# Editing a minibinder against a DUF3795 domain-containing protein

The target was a DUF3795 domain-containing protein from a Bacteroidales bacterium.

Target sequence: MDNITPNKQTAAVCGLFCKSCGIYIATQANNTDQLNRIADRLGFPRDQVRCDGCRTDVNSAYCKTCNLKTCASKKGVEFCSQCNEYPCSQLKDFQSQLPHRAELFQSLDRIKEVGWEKWYVEMAERLSCTKCNQLSGWYDFACSNCGNKPSSHFVADNFEKLSTFKR

Starting binder: GEREELFARYANSPEAVQELLMELLYEDDEFATDKDAFEDFLEEALRYYEKNGADEEVIEVIEEALEAIAFMAI

Co-folded model of the target and the binder:
Amino acid sequence: MDNITPNKQTAAVCGLFCKSCGIYIATQANNTDQLNRIADRLGFPRDQVRCDGCRTDVNSAYCKTCNLKTCASKKGVEFCSQCNEYPCSQLKDFQSQLPHRAELFQSLDRIKEVGWEKWYVEMAERLSCTKCNQLSGWYDFACSNCGNKPSSHFVADNFEKLSTFKR
Amino acid sequence: GEREELFARYANSPEAVQELLMELLYEDDEFATDKDAFEDFLEEALRYYEKNGADEEVIEVIEEALEAIAFMAI
Repeated sequence: MDNITPNKQTAAVCGLFCKSCGIYIATQANNTDQLNRIADRLGFPRDQVRCDGCRTDVNSAYCKTCNLKTCASKKGVEFCSQCNEYPCSQLKDFQSQLPHRAELFQSLDRIKEVGWEKWYVEMAERLSCTKCNQLSGWYDFACSNCGNKPSSHFVADNFEKLSTFKR
Repeated sequence: GEREELFARYANSPEAVQELLMELLYEDDEFATDKDAFEDFLEEALRYYEKNGADEEVIEVIEEALEAIAFMAI
């Protein structure tokens, strides 16, 4: 069983795991139809949604002007949990905006406790199918490879939040 | 068709539509892994309700789900 090799390019400044982002997944699969659909849904030009990871030069228009990334660079920190103001109001607002950010502060605290490399491996396992080890996106409610439900421990623990349309 | 009967059944119950949509996202093998297919389903429902009438709150549930699908791609 191959372990996911830690790669800082896909360990976001804010504690998100980039490999579970739909834009990243579609980019790595070279799924142009899905990328075009994502761009249309989000209101961006179709050629501006590809992403190779938070810390790379290829970022989607959705993430290109990320205030957290700019802030971390100015403060000289690699993760928001290393900042003297952590947990700041900007980060709290960011976490509250989308359901898949449910474990943001847990992740940042874990990164501080054990380092990003160990957190990365833990998160990859947390997002992997317990039957076939397929890595899942945040909103894959069943495993895209084998159909197992839930697709991951992450989805199992956060399903109600991830699937609600109610405000 | 079968879908039209489903849509008509929920035309006046926004809470029931919300619950149906949550159930479909988990239980339907296609929708659980293919948000494009779910989006197409939602657009079909919206077209049906706009043509045949539905409680305004039912239409709002469908529109909110379409907005959420945009962010589920992230």

All structures and binding effects described here were predicted by computer rather than measured in a lab.

## 1. A68→G + I74→R

In the starting binder, the first reference, A68 rested on target F165. Binder I74 touched target L42, Y62 and H100 and made a backbone hydrogen bond with G22. This mutant was predicted to reduce affinity.

G68 only grazed target Y139 and F165, and R74 had only faint contact with target N31 and Q34. Giving up nonpolar packing at two sites probably explained the loss.

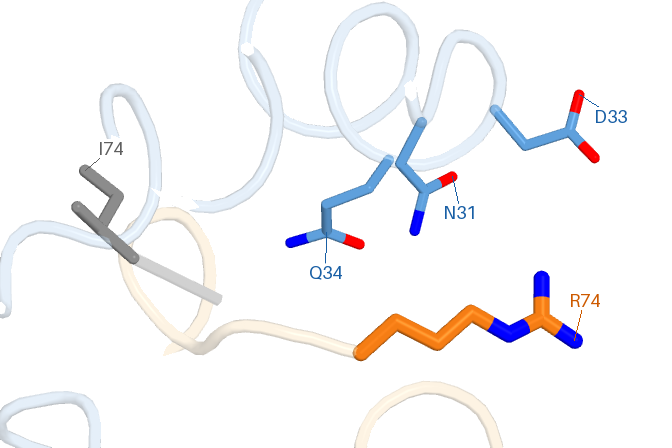
I74→R, with the old side chain in gray laid onto the new pose, the new one in orange, and target N31, D33 and Q34 in blue. In every panel, a dashed line is a polar contact in that particular model; the text goes by what most predictions agree on, which may be fewer bonds.

## 2. L25→Y + E64→D + A68→V

Binder L25 lay against target F141, S163 and F165, while E64 skimmed F165 and A68 packed against it. With these edits, the modelled complex seemed more loosely bound.

Y25 kept both phenylalanines and V68 added target K166, but binder A32 and K35 lost their hydrogen bonds to the target backbone. The extra bulk may have disturbed that neighboring fit.

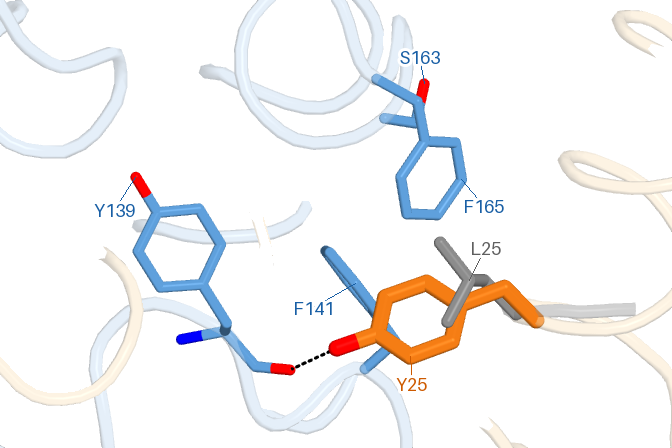
L25→Y beside target Y139, F141, S163 and F165.

## 3. A70→D + M72→E

Binder A70 touched target R41, and M72 sat against target Y139 and F165. The predicted outcome for target engagement was a loss.

D70 still touched R41 but formed no salt bridge, and E72 lost F165. A carboxylate is costly to strip of water, so it likely suited this aromatic patch less than methionine did.

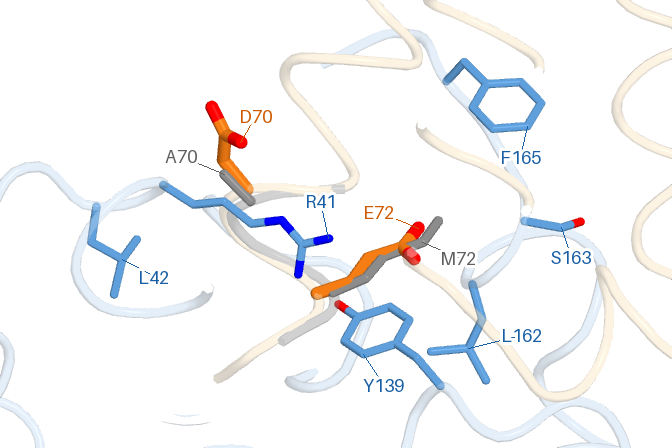
M72→E + A70→D with target R41, Y139 and F165.

## 4. M22→P + E64→D

Binder M22 only brushed target F159 and S163, as E64 did target F165. The pair was computed to enhance affinity and became the reference.

P22 packed against F165, while D64 stayed marginal. Binder Q18 reached target K166, and binder A32 gained a backbone hydrogen bond with target A142. Proline usually strains a helix, but here it may have adjusted the fit of helix 2, although neither edit was tested alone.

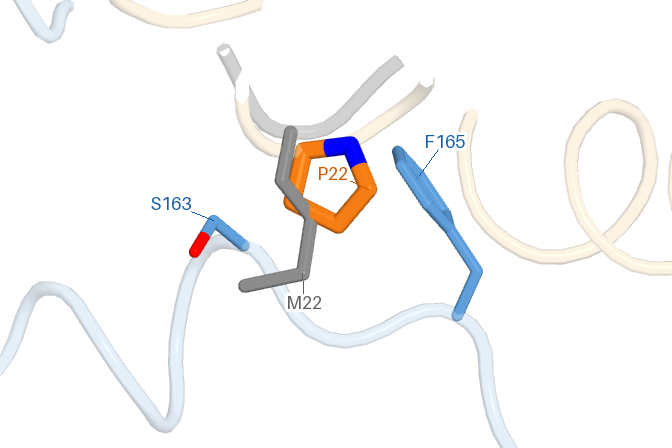
M22→P near target S163 and F165.

## 5. L21→H + E27→D + F71→H

Binder L21 contacted target F165, E27 had a backbone hydrogen bond to target K149, and F71 lay on target L42 and L98. The mutant complex seemed far more loosely bound in the prediction.

The binder shifted position, H21 and D27 made no lasting contacts, and H71 kept only L42. Putting polar histidines at two hydrophobic contacts plausibly unseated it.

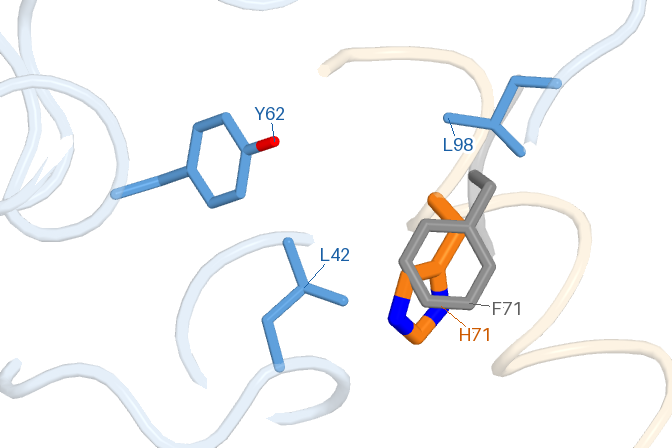
F71→H with target L42, Y62 and L98.

## 6. P22→Y + Y26→W

Binder P22 touched target F165, while Y26 lay against target K149 and F159, with a backbone hydrogen bond to K149. The result was a loss in predicted binding.

Y22 traded F165 for target S163. W26 kept the hydrogen bond and F159 but packed against target P150 instead of K149. Binder A32 lost its bond to target A142, so the larger rings may have undone the fit gained in mutant 4.

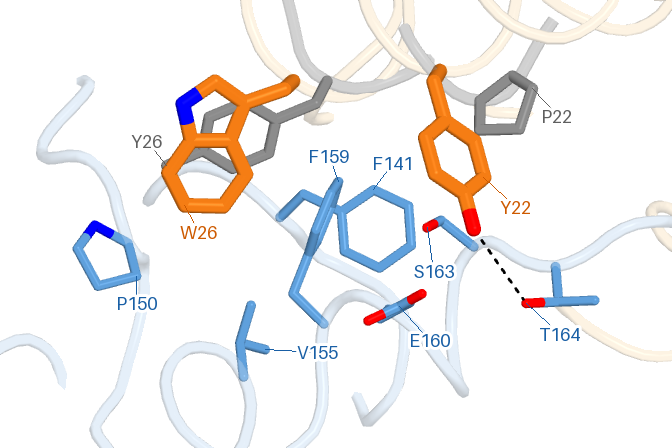
Y26→W + P22→Y near target P150, F159 and S163.

## 7. K35→E + D36→E

Binder K35 contacted target Y139 and F141 and hydrogen-bonded to the Y139 backbone. Binder D36 formed salt bridges with target R37 and R41. These edits lowered the computed affinity.

E35 left both aromatics, and E36 reached target N31 and Q34 but lost its salt bridges. The charge reversal and the longer acid may each have fitted poorly.

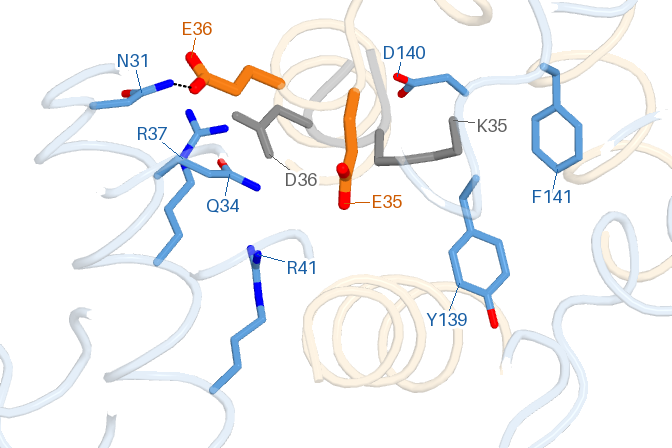
D36→E + K35→E with target N31, Q34, R37, R41 and Y139.

## 8. L25→F + Y26→D

Binder L25 packed against target F141 and F165, and Y26 against target K149 and F159. With both replaced, the modelled complex looked much more loosely bound.

D26 had no stable partner, and binder positions 21, 22 and 25 all lost target F165. A short acid probably could not cover F159, and the bulkier F25 may have displaced helix 2.

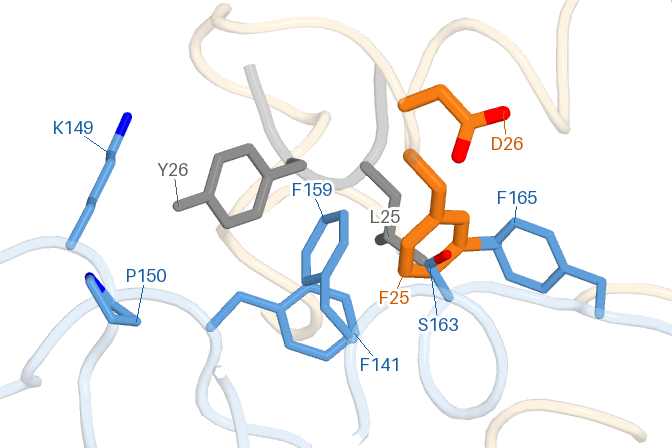
L25→F + Y26→D among target F141, K149, F159 and F165.

## 9. P22→L + D28→E

Binder P22 rested on target F165, and the loop residue D28 grazed target K149. Predicted engagement of the target declined.

E28 made no consistent contact. Like tyrosine earlier, L22 touched target S163 instead of F165, and binder A32 again lost its bond to target A142. The repeat suggested that proline's shape mattered more here than hydrophobic bulk.

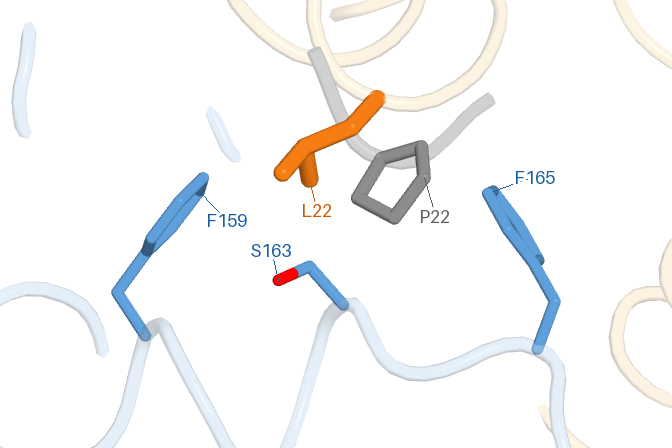
P22→L beside target F159, S163 and F165.

## 10. Y26→R + K35→L + A68→T

Binder Y26 contacted target K149 and F159, K35 met target Y139 and F141, and A68 touched target F165. This mutant was predicted to enhance affinity and became the reference.

R26 kept F159 and the backbone bond to K149, L35 kept F141, and T68 kept F165. Binder Q18 gained a hydrogen bond to the F165 backbone, and binder E60 a salt bridge with target R167. Arginine's long stem could apparently stand in for a ring, but no single edit could be credited.

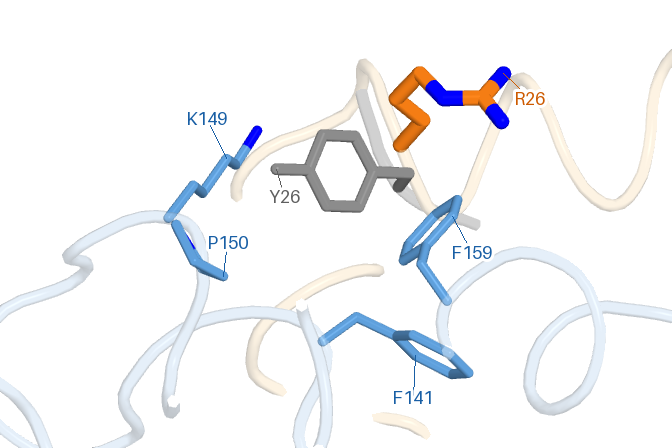
Y26→R with target F141, K149, P150 and F159.

## 11. Q18→L + A73→S

Binder Q18 hydrogen-bonded to the backbone of target F165. Binder A73 touched target I38 and made backbone bonds with target G22 and I23. The modelled complex seemed more tightly bound, and this mutant became the reference.

L18 packed along target F165, K166 and R167, while S73 preserved alanine's contacts. Broader packing may have outweighed the lost hydrogen bond, though serine's share remained unknown.

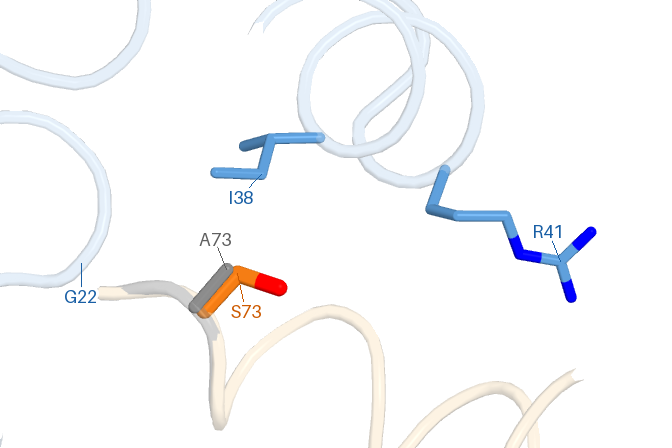
A73→S near target G22, I38 and R41.

## 12. P14→A + A16→G + T33→S

Binder P14 touched target R167, A16 had no regular partner, and T33 met target A142 and S144. The outcome for predicted binding was essentially no change, so the reference stayed.

A14 lost R167, G16 remained uninvolved, and S33 kept only A142. The lost contacts were probably minor, or offset by rearrangement around binder I74.

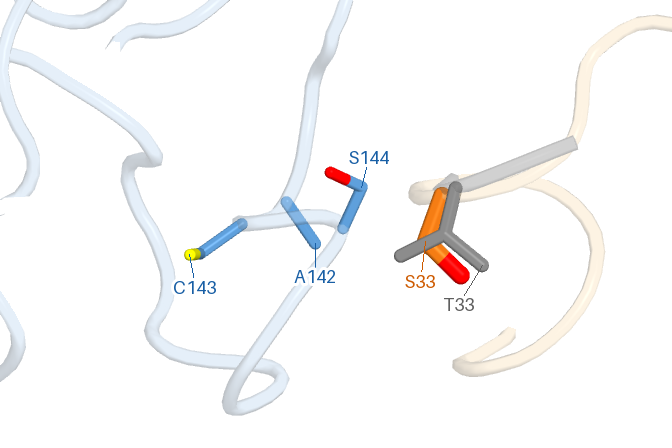
T33→S beside target A142, C143 and S144.

## 13. A32→V + L66→E + M72→F

Binder A32 made backbone hydrogen bonds with target F141 and A142, L66 had no persistent target contact, and M72 nestled against target Y139, F141 and F165. The combination sharply reduced predicted affinity.

F72 kept all three aromatics and E66 stayed off the target, but V32 lost both bonds. Branched valine likely prevented the close approach that backbone pairing requires, although the other edits could have contributed.

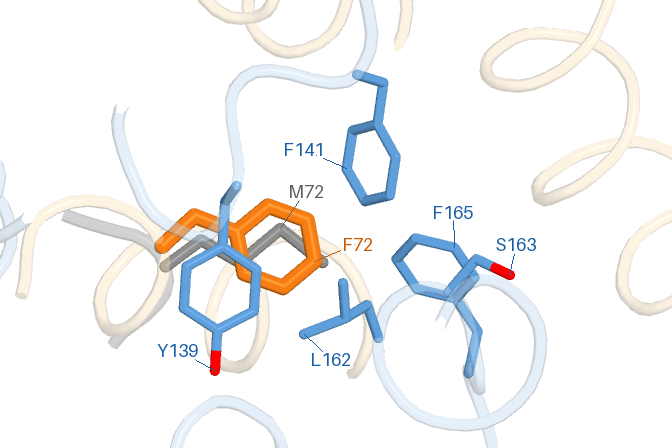
M72→F among target Y139, F141 and F165.

## 14. D29→E + E39→K

Binder D29 formed a salt bridge with target K149, and E39 paired with target R37 and R41. With these edits, the computed complex appeared looser.

E29 hardly reached K149, and K39 touched R41 with both salt bridges gone. Placing a positive charge beside two arginines was the likeliest cost.

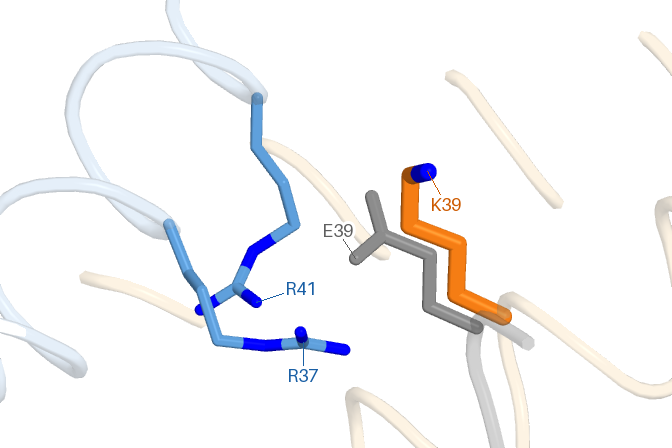
E39→K with target R37 and R41.

## 15. P14→W + A65→L

Binder P14 lay against target R167, and A65 against target F165. The outcome was a large loss in predicted binding.

W14 found no steady partner. L65 kept F165, but binder L18 lost target F165 and K166. Since removing P14 was tolerated in mutant 12, crowding by one or both larger side chains seemed the better explanation.

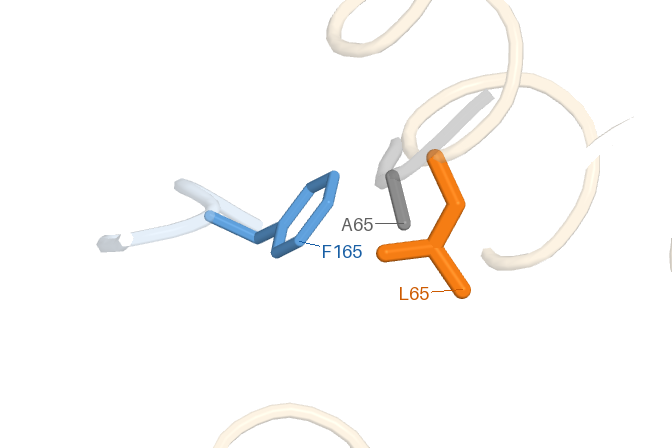
A65→L beside target F165.

## 16. D29→L + S73→T

Binder D29 paired with target K149, while S73 touched target I38 and made backbone bonds with target G22 and I23. The edits were roughly neutral for predicted affinity and were not kept.

L29 traded the salt bridge for contact with target G147. T73 lost its backbone bonds but packed against target I38 and R41. New packing may have balanced the lost polar contacts.

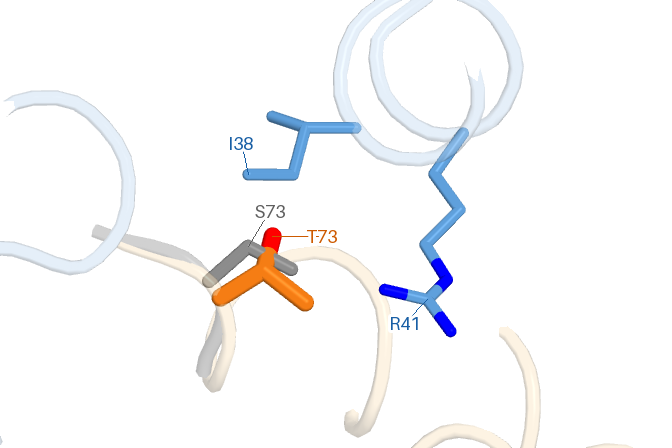
S73→T near target I38 and R41.

## The best design and what the target wanted

Mutant 11 was the best overall, with predicted binding far better than the start. It carried Q18→L + M22→P + Y26→R + K35→L + E64→D + A68→T + A73→S.

Final binder: GEREELFARYANSPEAVLELLPELLREDDEFATDLDAFEDFLEEALRYYEKNGADEEVIEVIEDALETIAFMSI

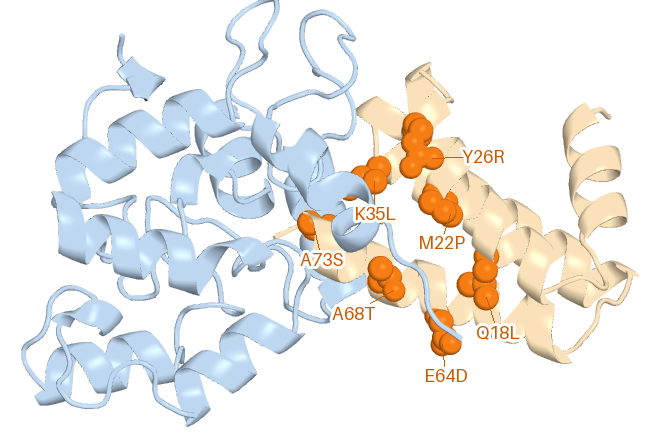
The final complex, with the target in pale blue, the binder in pale orange, and side chains that differ from the start as orange spheres.

Because edits always came in groups, the preferences at each position were inferences. The predictions favored a snug, mostly nonpolar surface around target Y139, F141 and F165, supplied by binder L18, L21, L25, F38, A65, T68 and M72. They also favored proline at binder position 22, a long side chain such as arginine at 26 to cover target F159, and a small residue at 32 for backbone pairing.

Elsewhere, they favored binder acids D36, E39 and D40 facing the target's R37/R41 patch, and hydrophobic binder F71 and I74 against target Y62 and L98. They argued against extra bulk at binder positions 25, 32 and 65, histidine at 21 and 71, acids at 26, 35 and 72, and positive charge at 39 and 74.